Engineer: The target is a metallopeptidase family protein from unclassified Elusimicrobiota: MKVARSRFIDLAEEAFADVPEVFRRLVFNVAIDVRARPGPEAGRWSGSRSLLGLYTGLPREDMAAVDAGPHLPARIVLYQANIESCCGDEADLRRQLRLTLRHELAHHFGFSDAELRRKWPEGA

The starting nanobody, numbered sequentially, is: QLQLVESGGGLVQAGGSMRLSCAASRNISGYIMGWHRQAPGKQRELVAKINNDDTDYADSVKGRFTISRDNTKNTVYLQMNSLKVEDTAVYYCAAETFVNLRTYWGQGTQVTVSS

Folding the sequences together gives this model.
Amino acid sequence: MKVARSRFIDLAEEAFADVPEVFRRLVFNVAIDVRARPGPEAGRWSGSRSLLGLYTGLPREDMAAVDAGPHLPARIVLYQANIESCCGDEADLRRQLRLTLRHELAHHFGFSDAELRRKWPEGA
Amino acid sequence: QLQLVESGGGLVQAGGSMRLSCAASRNISGYIMGWHRQAPGKQRELVAKINNDDTDYADSVKGRFTISRDNTKNTVYLQMNSLKVEDTAVYYCAAETFVNLRTYWGQGTQVTVSS
């Protein structure tokens, strides 16, 4: 299925709001970007049609002493076209956004997916 | 699109109190919510912001203003006490998101403090 970029952003914001507060307040110095497909930032995955998200930058633990300023946040990139390609409807899209965000946030927190799944089993 | 609608503004005497409300069109848990104000001929300035339970205030309002939120009602409040004439401004609700680093703004509500 496909949605307008603005609708996809709205759904991504809703997925982030569904992150449990205990994890949401750990988010520090991160920007969440939306792009159609992986580009140069994805390195060897540039042009991939299967990569749904990407985390770049330091995990939060490594930021606290070095990156106190307003510059160069870590980045989560959500790949709209790739995510949409594995979704049949908007309910699938919401679920996939939650799963993709949970996976990328695991990198930010330095947690395993298992640790986040235990605390946030549905990504909601 | 996230929509924000302010209410509660009006005319108040110096030393008085007023509470502003900001209703959001959806769940606000994922946003840094805030109040800004713009006095005539001045630039818009941050008044208060709230990220989860963490609050921050402009020095000019510390101890007089309190920001709070009720996520179940998707509403943010600004309790303004000990109002001064210099608090006269249009007050805007803002929601900041990490997604594309966007800021959503309400239409503003006028607060006028008379001496």
């Amino acid at each position: 299925m496909k949605v307008a970029r603005s609708r996809f952003i709205d759904l991504a914001e809703e997925a982030f709001a569904d992150v449990p507060e205990v994890f949401r307040r750990l988010v520090f110095n991160v920007a969440i970007d939306v792009r159609a497909r992986p580009g140069p930032e994805a390195g060897r995955w540039s042009g991939s049609r299967s990569l749904l998200g990407l985390y770049t930058g330091l995990p939060r633990e490594d930021m606290a002493a070095v990156d106190a300023g307003p510059h160069l946040p870590a980045r989560i990139v959500l790949y709209q076209a790739n995510i949409e390609s594995c979704c049949g409807d908007e309910a699938d899209l919401r679920r996939q956004l939650r799963l993709t965000l949970r996976h990328e946030l695991a990198h930010h927190f330095g947690f395993s997916d298992a640790e986040l799944r235990r605390k946030w089993p549905e990504g909601a | 699109q996230l929509q924000l609608v302010e209410s509660g503004g009006g005319l108040v005497q110096a030393g008085g109190s007023m509470r502003l409300s900001c209703a959001a069109s959806r769940n606000i848990s994922g946003y840094i919510m805030g109040w800004h104000r713009q006095a005539p001929g001045k630039q818009r300035e941050l008044v208060a912001k709230i990220n989860n339970d963490d609050t921050d205030y402009a020095d000019s309002v510390k101890g007089r203003f309190t920001i709070s939120r009720d996520n179940t009602k998707n509403t943010v409040y600004l309790q303004m006490n000990s109002l001064k004439v210099e608090d006269t401004a249009v007050y805007y609700c803002a929601a900041e998101t990490f997604v594309n680093l966007r800021t959503y703004w309400g239409q503003g509500t006028q607060v006028t403090v008379s001496s």

Analyst: All structures and binding effects here are computed, and none are measured.

Engineer: The first candidate is N52V, in the binder's CDR2, where asparagine rests against target E21 and R25. What happens?

Analyst: A large predicted gain makes this the running best. Valine touches the same two residues, while binder Q1 loses a backbone hydrogen bond to target D10. A compact nonpolar group probably suits the carbon stretches of E21 and R25 better than an amide does.

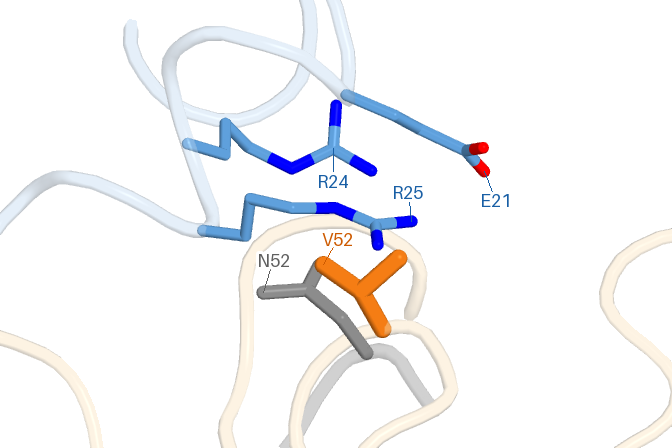
N52V is shown with the old side chain gray, the new one orange, and target E21, R24 and R25 blue. Throughout, dashed lines are the polar contacts of just the one model drawn; some don't hold up in repeat predictions, and the text doesn't count them.

Engineer: Keeping V52, what about S29I, N100S and Y104W?

Analyst: The backbones of binder S29 and N100 hydrogen-bond to target R24 and I32 respectively, and binder Y104 touches and hydrogen-bonds to target E13. The combination brings a large predicted loss. No reliable model of the complex emerges, and no single substitution can be blamed.

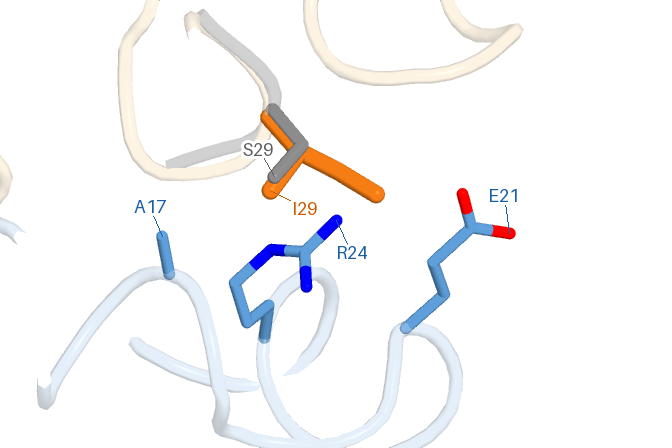
S29I is overlaid on the earlier pose beside target A17, E21 and R24.

Engineer: Binder R26 forms salt bridges with target D10 and E13, while binder G30 grazes target F16, A17 and R24. How do R26E and G30V fare in CDR1?

Analyst: The predicted loss is large, and the binder's placement becomes uncertain. Glutamate would face two like charges, and valine may crowd the target helix. Either could be responsible.

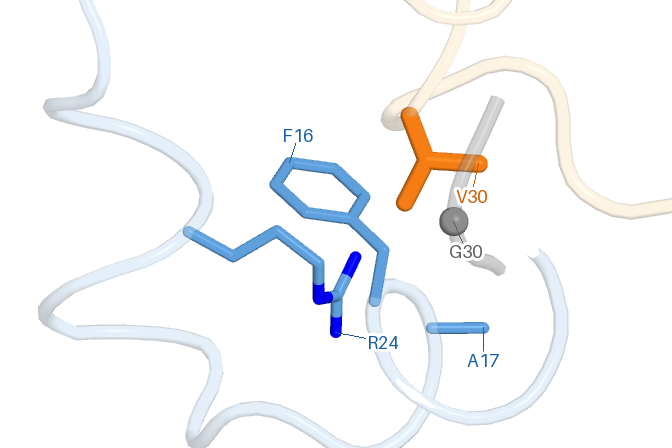
G30V appears with target F16, A17 and R24.

Engineer: In the binder's CDR3, T97 lies against target E13. What does T97K do?

Analyst: It causes a large predicted loss, with no dependable pose. Lysine beside glutamate looks attractive, but binder R26, Y31 and Y104 already surround that acid, so a long side chain may have no room.

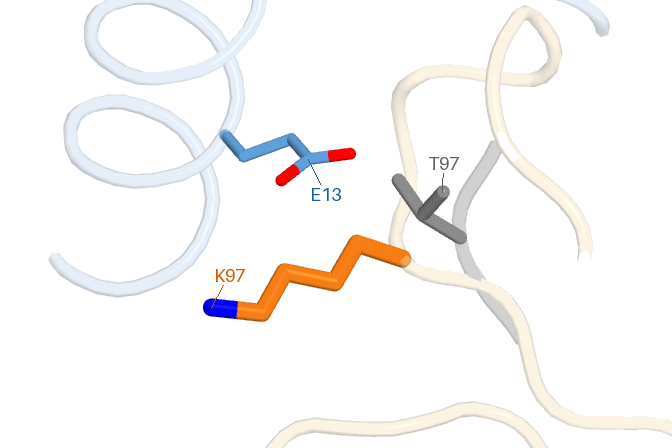
T97K is shown beside target E13.

Engineer: And Y31R with V52Q? Binder Y31 touches and hydrogen-bonds to target E13, and V52 meets target E21 and R25.

Analyst: That pair gives a large predicted loss and leaves the contacts unresolved. Arginine gives up an aromatic ring and glutamine returns an amide to position 52, so packing could suffer at both sites.

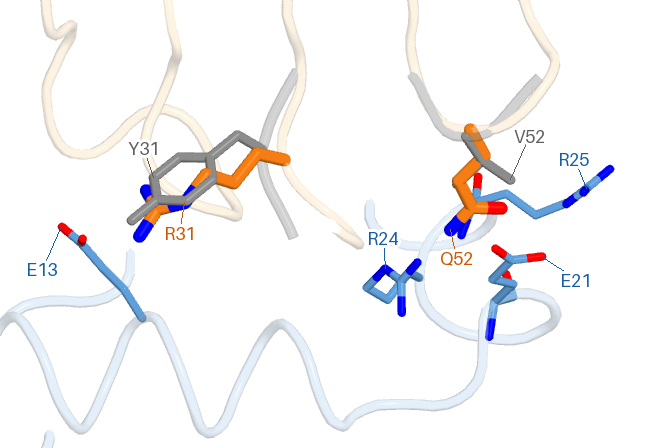
V52Q and Y31R are laid onto the earlier pose near target E13, E21, R24 and R25.

Engineer: Binder V99 nestles against target A12, E13 and I32, where helix meets strand. What comes of V99I?

Analyst: A large predicted loss, despite the small chemical change. There is no trustworthy pose to explain it. The extra carbon may be hard to accommodate with the neighbouring binder residues as they stand.

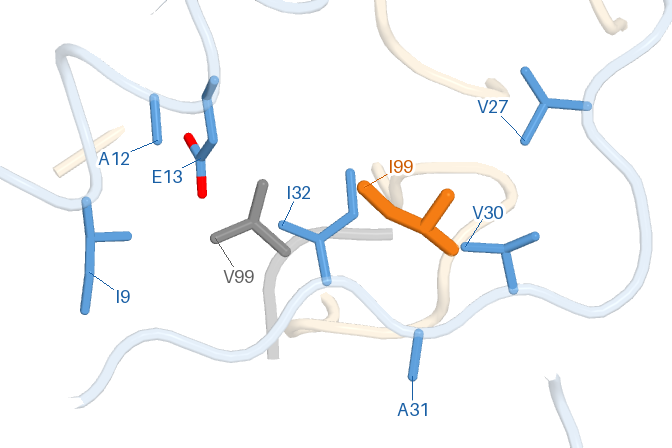
V99I is overlaid on the earlier pose among target residues including I9, A12, E13 and I32.

Engineer: Suppose V52I, F98E and Y104F come together.

Analyst: Binder F98 lies against target F16, V27 and I32, and pairs its backbone with I32. Binder V52 contacts target E21 and R25, and Y104 bonds to target E13. The predicted loss is large, with no settled pose. Putting a charge in a hydrophobic patch is a plausible cause, though it isn't isolated.

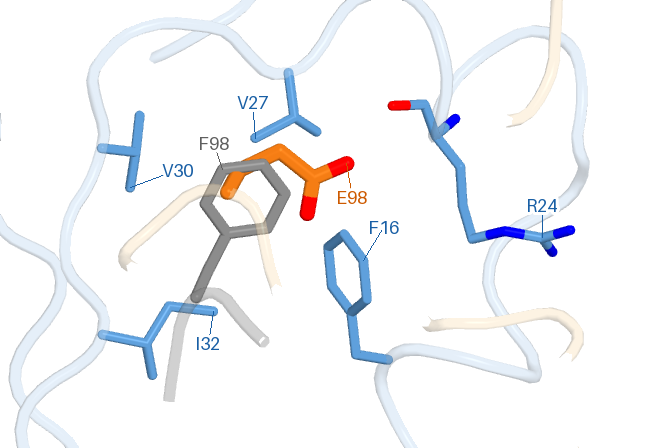
F98E is placed on the earlier pose near target F16, V27 and I32.

Engineer: What about S29Y and V52H, given the binder's backbone bond from S29 to target R24 and the packing of V52 against target E21 and R25?

Analyst: They produce a large predicted loss, and the complex cannot be modelled with confidence. Both add rings along the same stretch of target, which may crowd it.

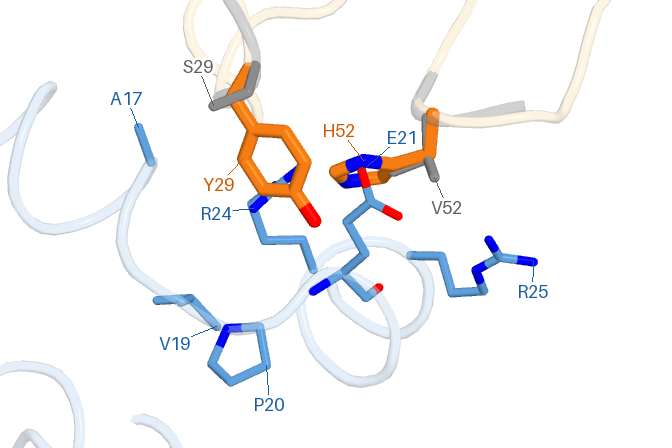
V52H and S29Y are superimposed on the earlier pose by target A17, E21, R24 and R25.

Engineer: Binder N100 pairs backbone to backbone with target I32. How does N100S do alone?

Analyst: It shows a large predicted loss and no reliable pose. Serine has the same backbone groups, so that bond doesn't explain the result. Perhaps the smaller side chain gives the loop less support against the target strand.

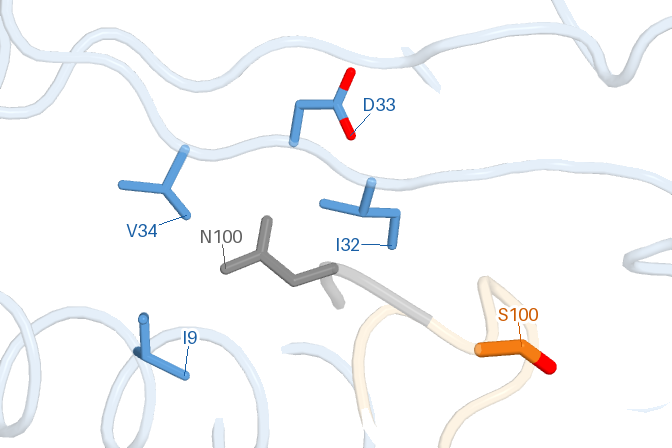
N100S is laid onto the earlier pose with target I9, I32, D33 and V34.

Engineer: Does Y104K help or hurt, replacing the tyrosine that leans on target E13 and hydrogen-bonds to it?

Analyst: The result is a large predicted loss, with the binding geometry undetermined. A flexible positive side chain apparently cannot stand in for the ring and its hydroxyl, even beside an acid.

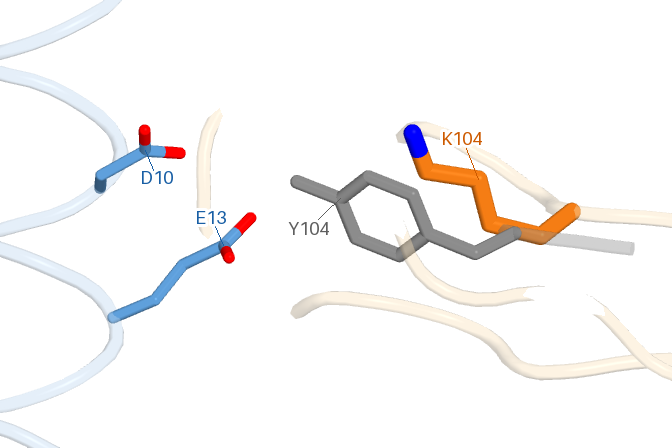
Y104K appears alongside target D10 and E13.

Engineer: What follows from R26G, F98R and Y104H?

Analyst: Binder R26 bridges to target D10 and E13, F98 covers target F16, V27 and I32, and Y104 bonds to target E13. Changing all three means a large predicted loss and no credible pose. Missing salt bridges, a charge in the nonpolar patch and a shorter ring could each contribute.

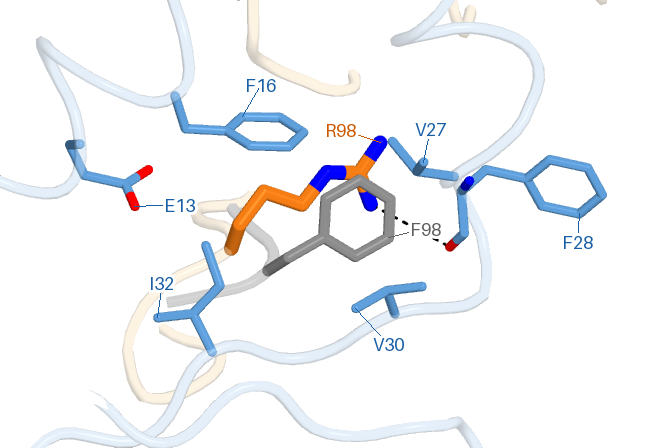
F98R is shown among target residues including F16, V27 and I32.

Engineer: Take R26G, S29D and Y104F. The original residues reach target D10 and E13, target R24, and target E13, respectively.

Analyst: This candidate suffers a large predicted loss, and its placement is unclear. Glycine and phenylalanine both remove polar partners of the target's acidic helix, which may matter, but the aspartate's effect cannot be separated from theirs.

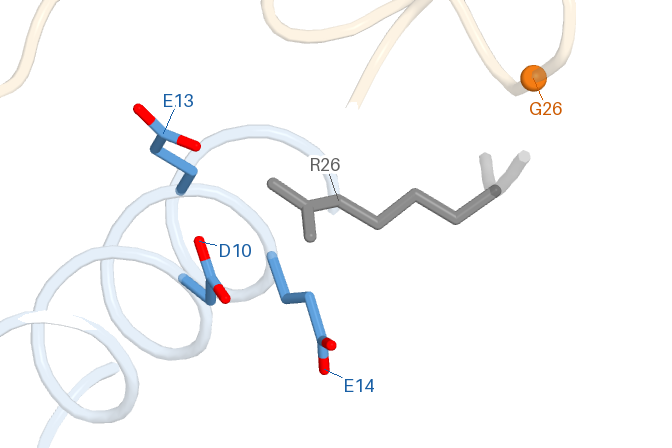
R26G is drawn with target D10, E13 and E14.

Engineer: How about V52L, N100T and L101Y? Binder V52 meets target E21 and R25, N100 pairs with target I32, and L101 touches target A31.

Analyst: A predicted loss, so N52V alone remains the running best. Leucine adds contact with target R24, threonine keeps the backbone pairing, and tyrosine still touches target A31 while bonding to the backbone of target V30. Binder Q1 also regains its bond to target D10. These added contacts don't account for the decline.

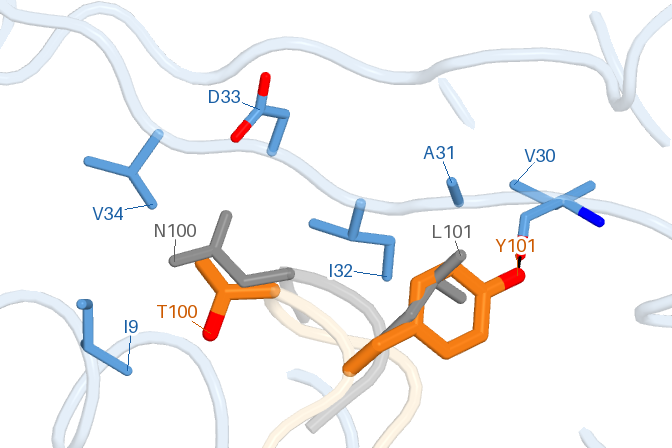
N100T and L101Y are shown along target V30, A31, I32 and D33.

Engineer: What if the only substitution is R26L, at the arginine that lies against target D10 and bridges to both D10 and E13?

Analyst: The predicted loss is large. Leucine makes no stable contact with the target, which suggests that this position depends on charge pairing with the acidic helix.

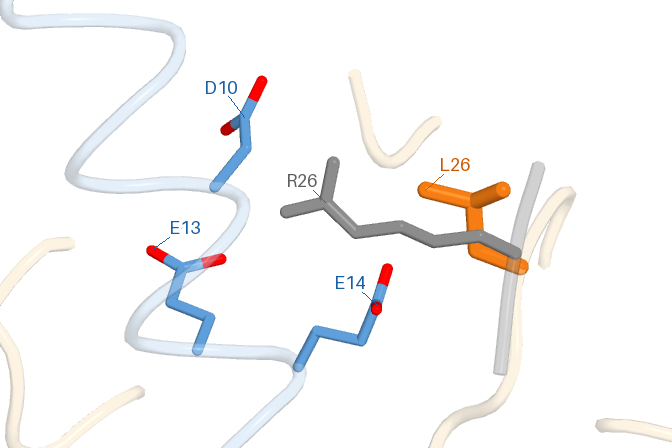
R26L appears near target D10, E13 and E14.

Engineer: And G30Y alone, where the binder's glycine just brushes target F16, A17 and R24?

Analyst: It leads to a large predicted loss without a convincing pose. Light contact need not mean spare room: glycine may allow a close approach or a loop shape that larger residues prevent.

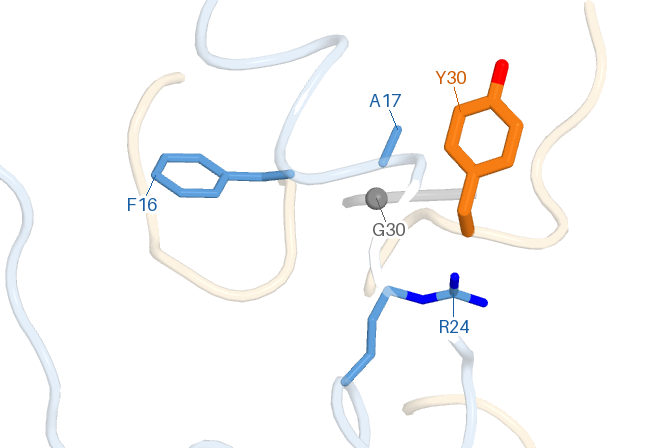
G30Y is shown next to target F16, A17 and R24.

Engineer: Binder Y31 and T97 both press against target E13, and the tyrosine hydrogen-bonds to it. What do Y31F and T97S give?

Analyst: A predicted gain, and both join N52V in the running best. Each still touches target E13, but serine now supplies the hydrogen bond. Elsewhere, binder Q1 bonds to target D10, V52 reaches target R24, and V99 reaches target I9. Moving the hydrogen bond may let the binder settle more snugly, though neither substitution can be credited alone.

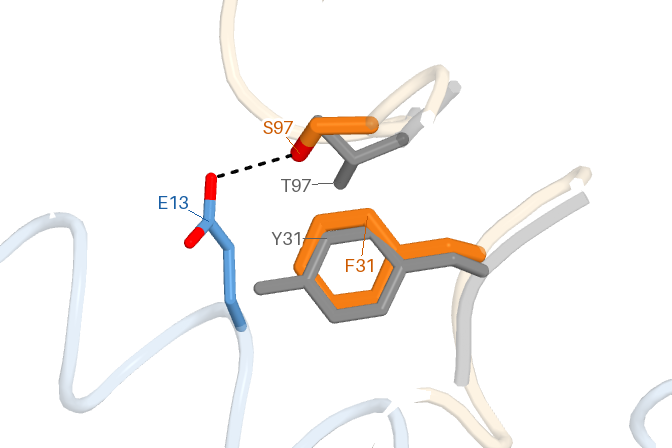
Y31F and T97S are drawn around target E13.

Engineer: On that background, what about N51Y, V99I and N100L?

Analyst: Binder N51 has no lasting target contact, V99 touches target I9, A12, E13 and I32, and N100 bonds to the backbones of target I32 and V34. The trio yields a predicted gain and becomes the running best.

Tyrosine lies against target R24 and bonds to its backbone. Isoleucine keeps target A12, E13 and I32, while leucine takes over target I9, adds D33 and preserves the I32 pairing. Since V99I alone is a large predicted loss on the earlier background, its effect may depend on its neighbours, or the other substitutions may outweigh it.

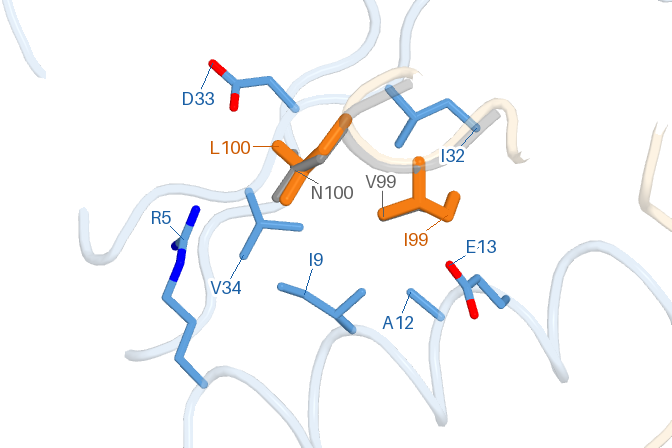
V99I and N100L appear with target residues including I9, A12, E13, I32 and D33.

Engineer: Here binder V52 rests on target E21 and R25. How does V52Y compare?

Analyst: It comes out as a large predicted loss. Tyrosine keeps those contacts and also touches and hydrogen-bonds to target R24. Binder Y51 loses its packing there, and binder S29 trades a bond to the backbone of target A17 for one to R24. The bulky ring probably disturbs its neighbours.

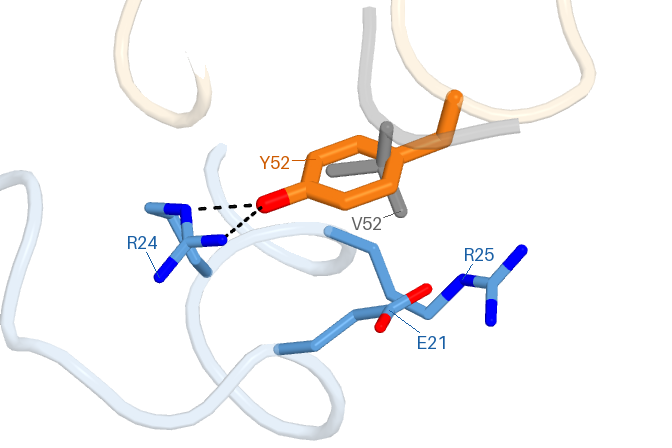
V52Y is shown with target E21, R24 and R25.

Engineer: Which candidate ranks highest overall?

Analyst: The one carrying Y31F, N51Y, N52V, T97S, V99I and N100L, a large predicted gain over the start with a confidently modelled interface: QLQLVESGGGLVQAGGSMRLSCAASRNISGFIMGWHRQAPGKQRELVAKIYVDDTDYADSVKGRFTISRDNTKNTVYLQMNSLKVEDTAVYYCAAESFILLRTYWGQGTQVTVSS

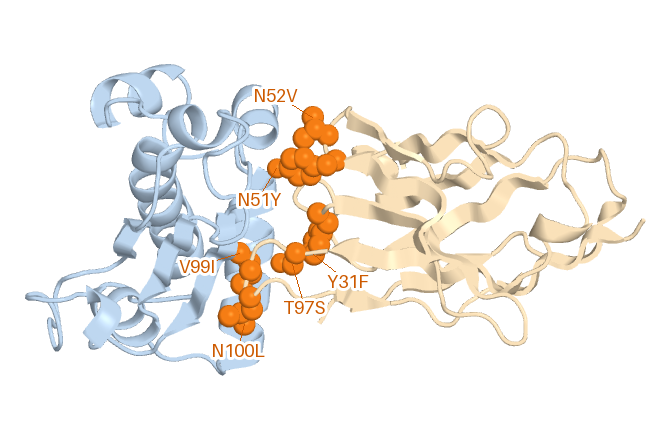
The final complex shows the target pale blue and the binder pale orange, with side chains that differ from the start as orange spheres.

Engineer: So what does this target want from a binder?

Analyst: At its acidic helix, the predictions favor binder R26 bridging to target D10 and E13, with binder F31, S97 and Y104 surrounding E13 with rings and hydroxyls. Along its strand, they favor backbone pairing with target I32 and hydrophobic side chains at binder positions 98 to 101, including F98 against target F16, V27 and I32. Binder I99 is supported only alongside Y51 and L100. Near target E21, R24 and R25, they favor compact V52 and aromatic Y51 on the binder.

They argue against losing the binder's R26 charge, enlarging G30, or placing tyrosine at 52, serine at 100, or lysine at 97 or 104. Charges at 98 also fare poorly, though they appear only in combinations. Extra contacts or an opposite charge nearby do not ensure a predicted gain.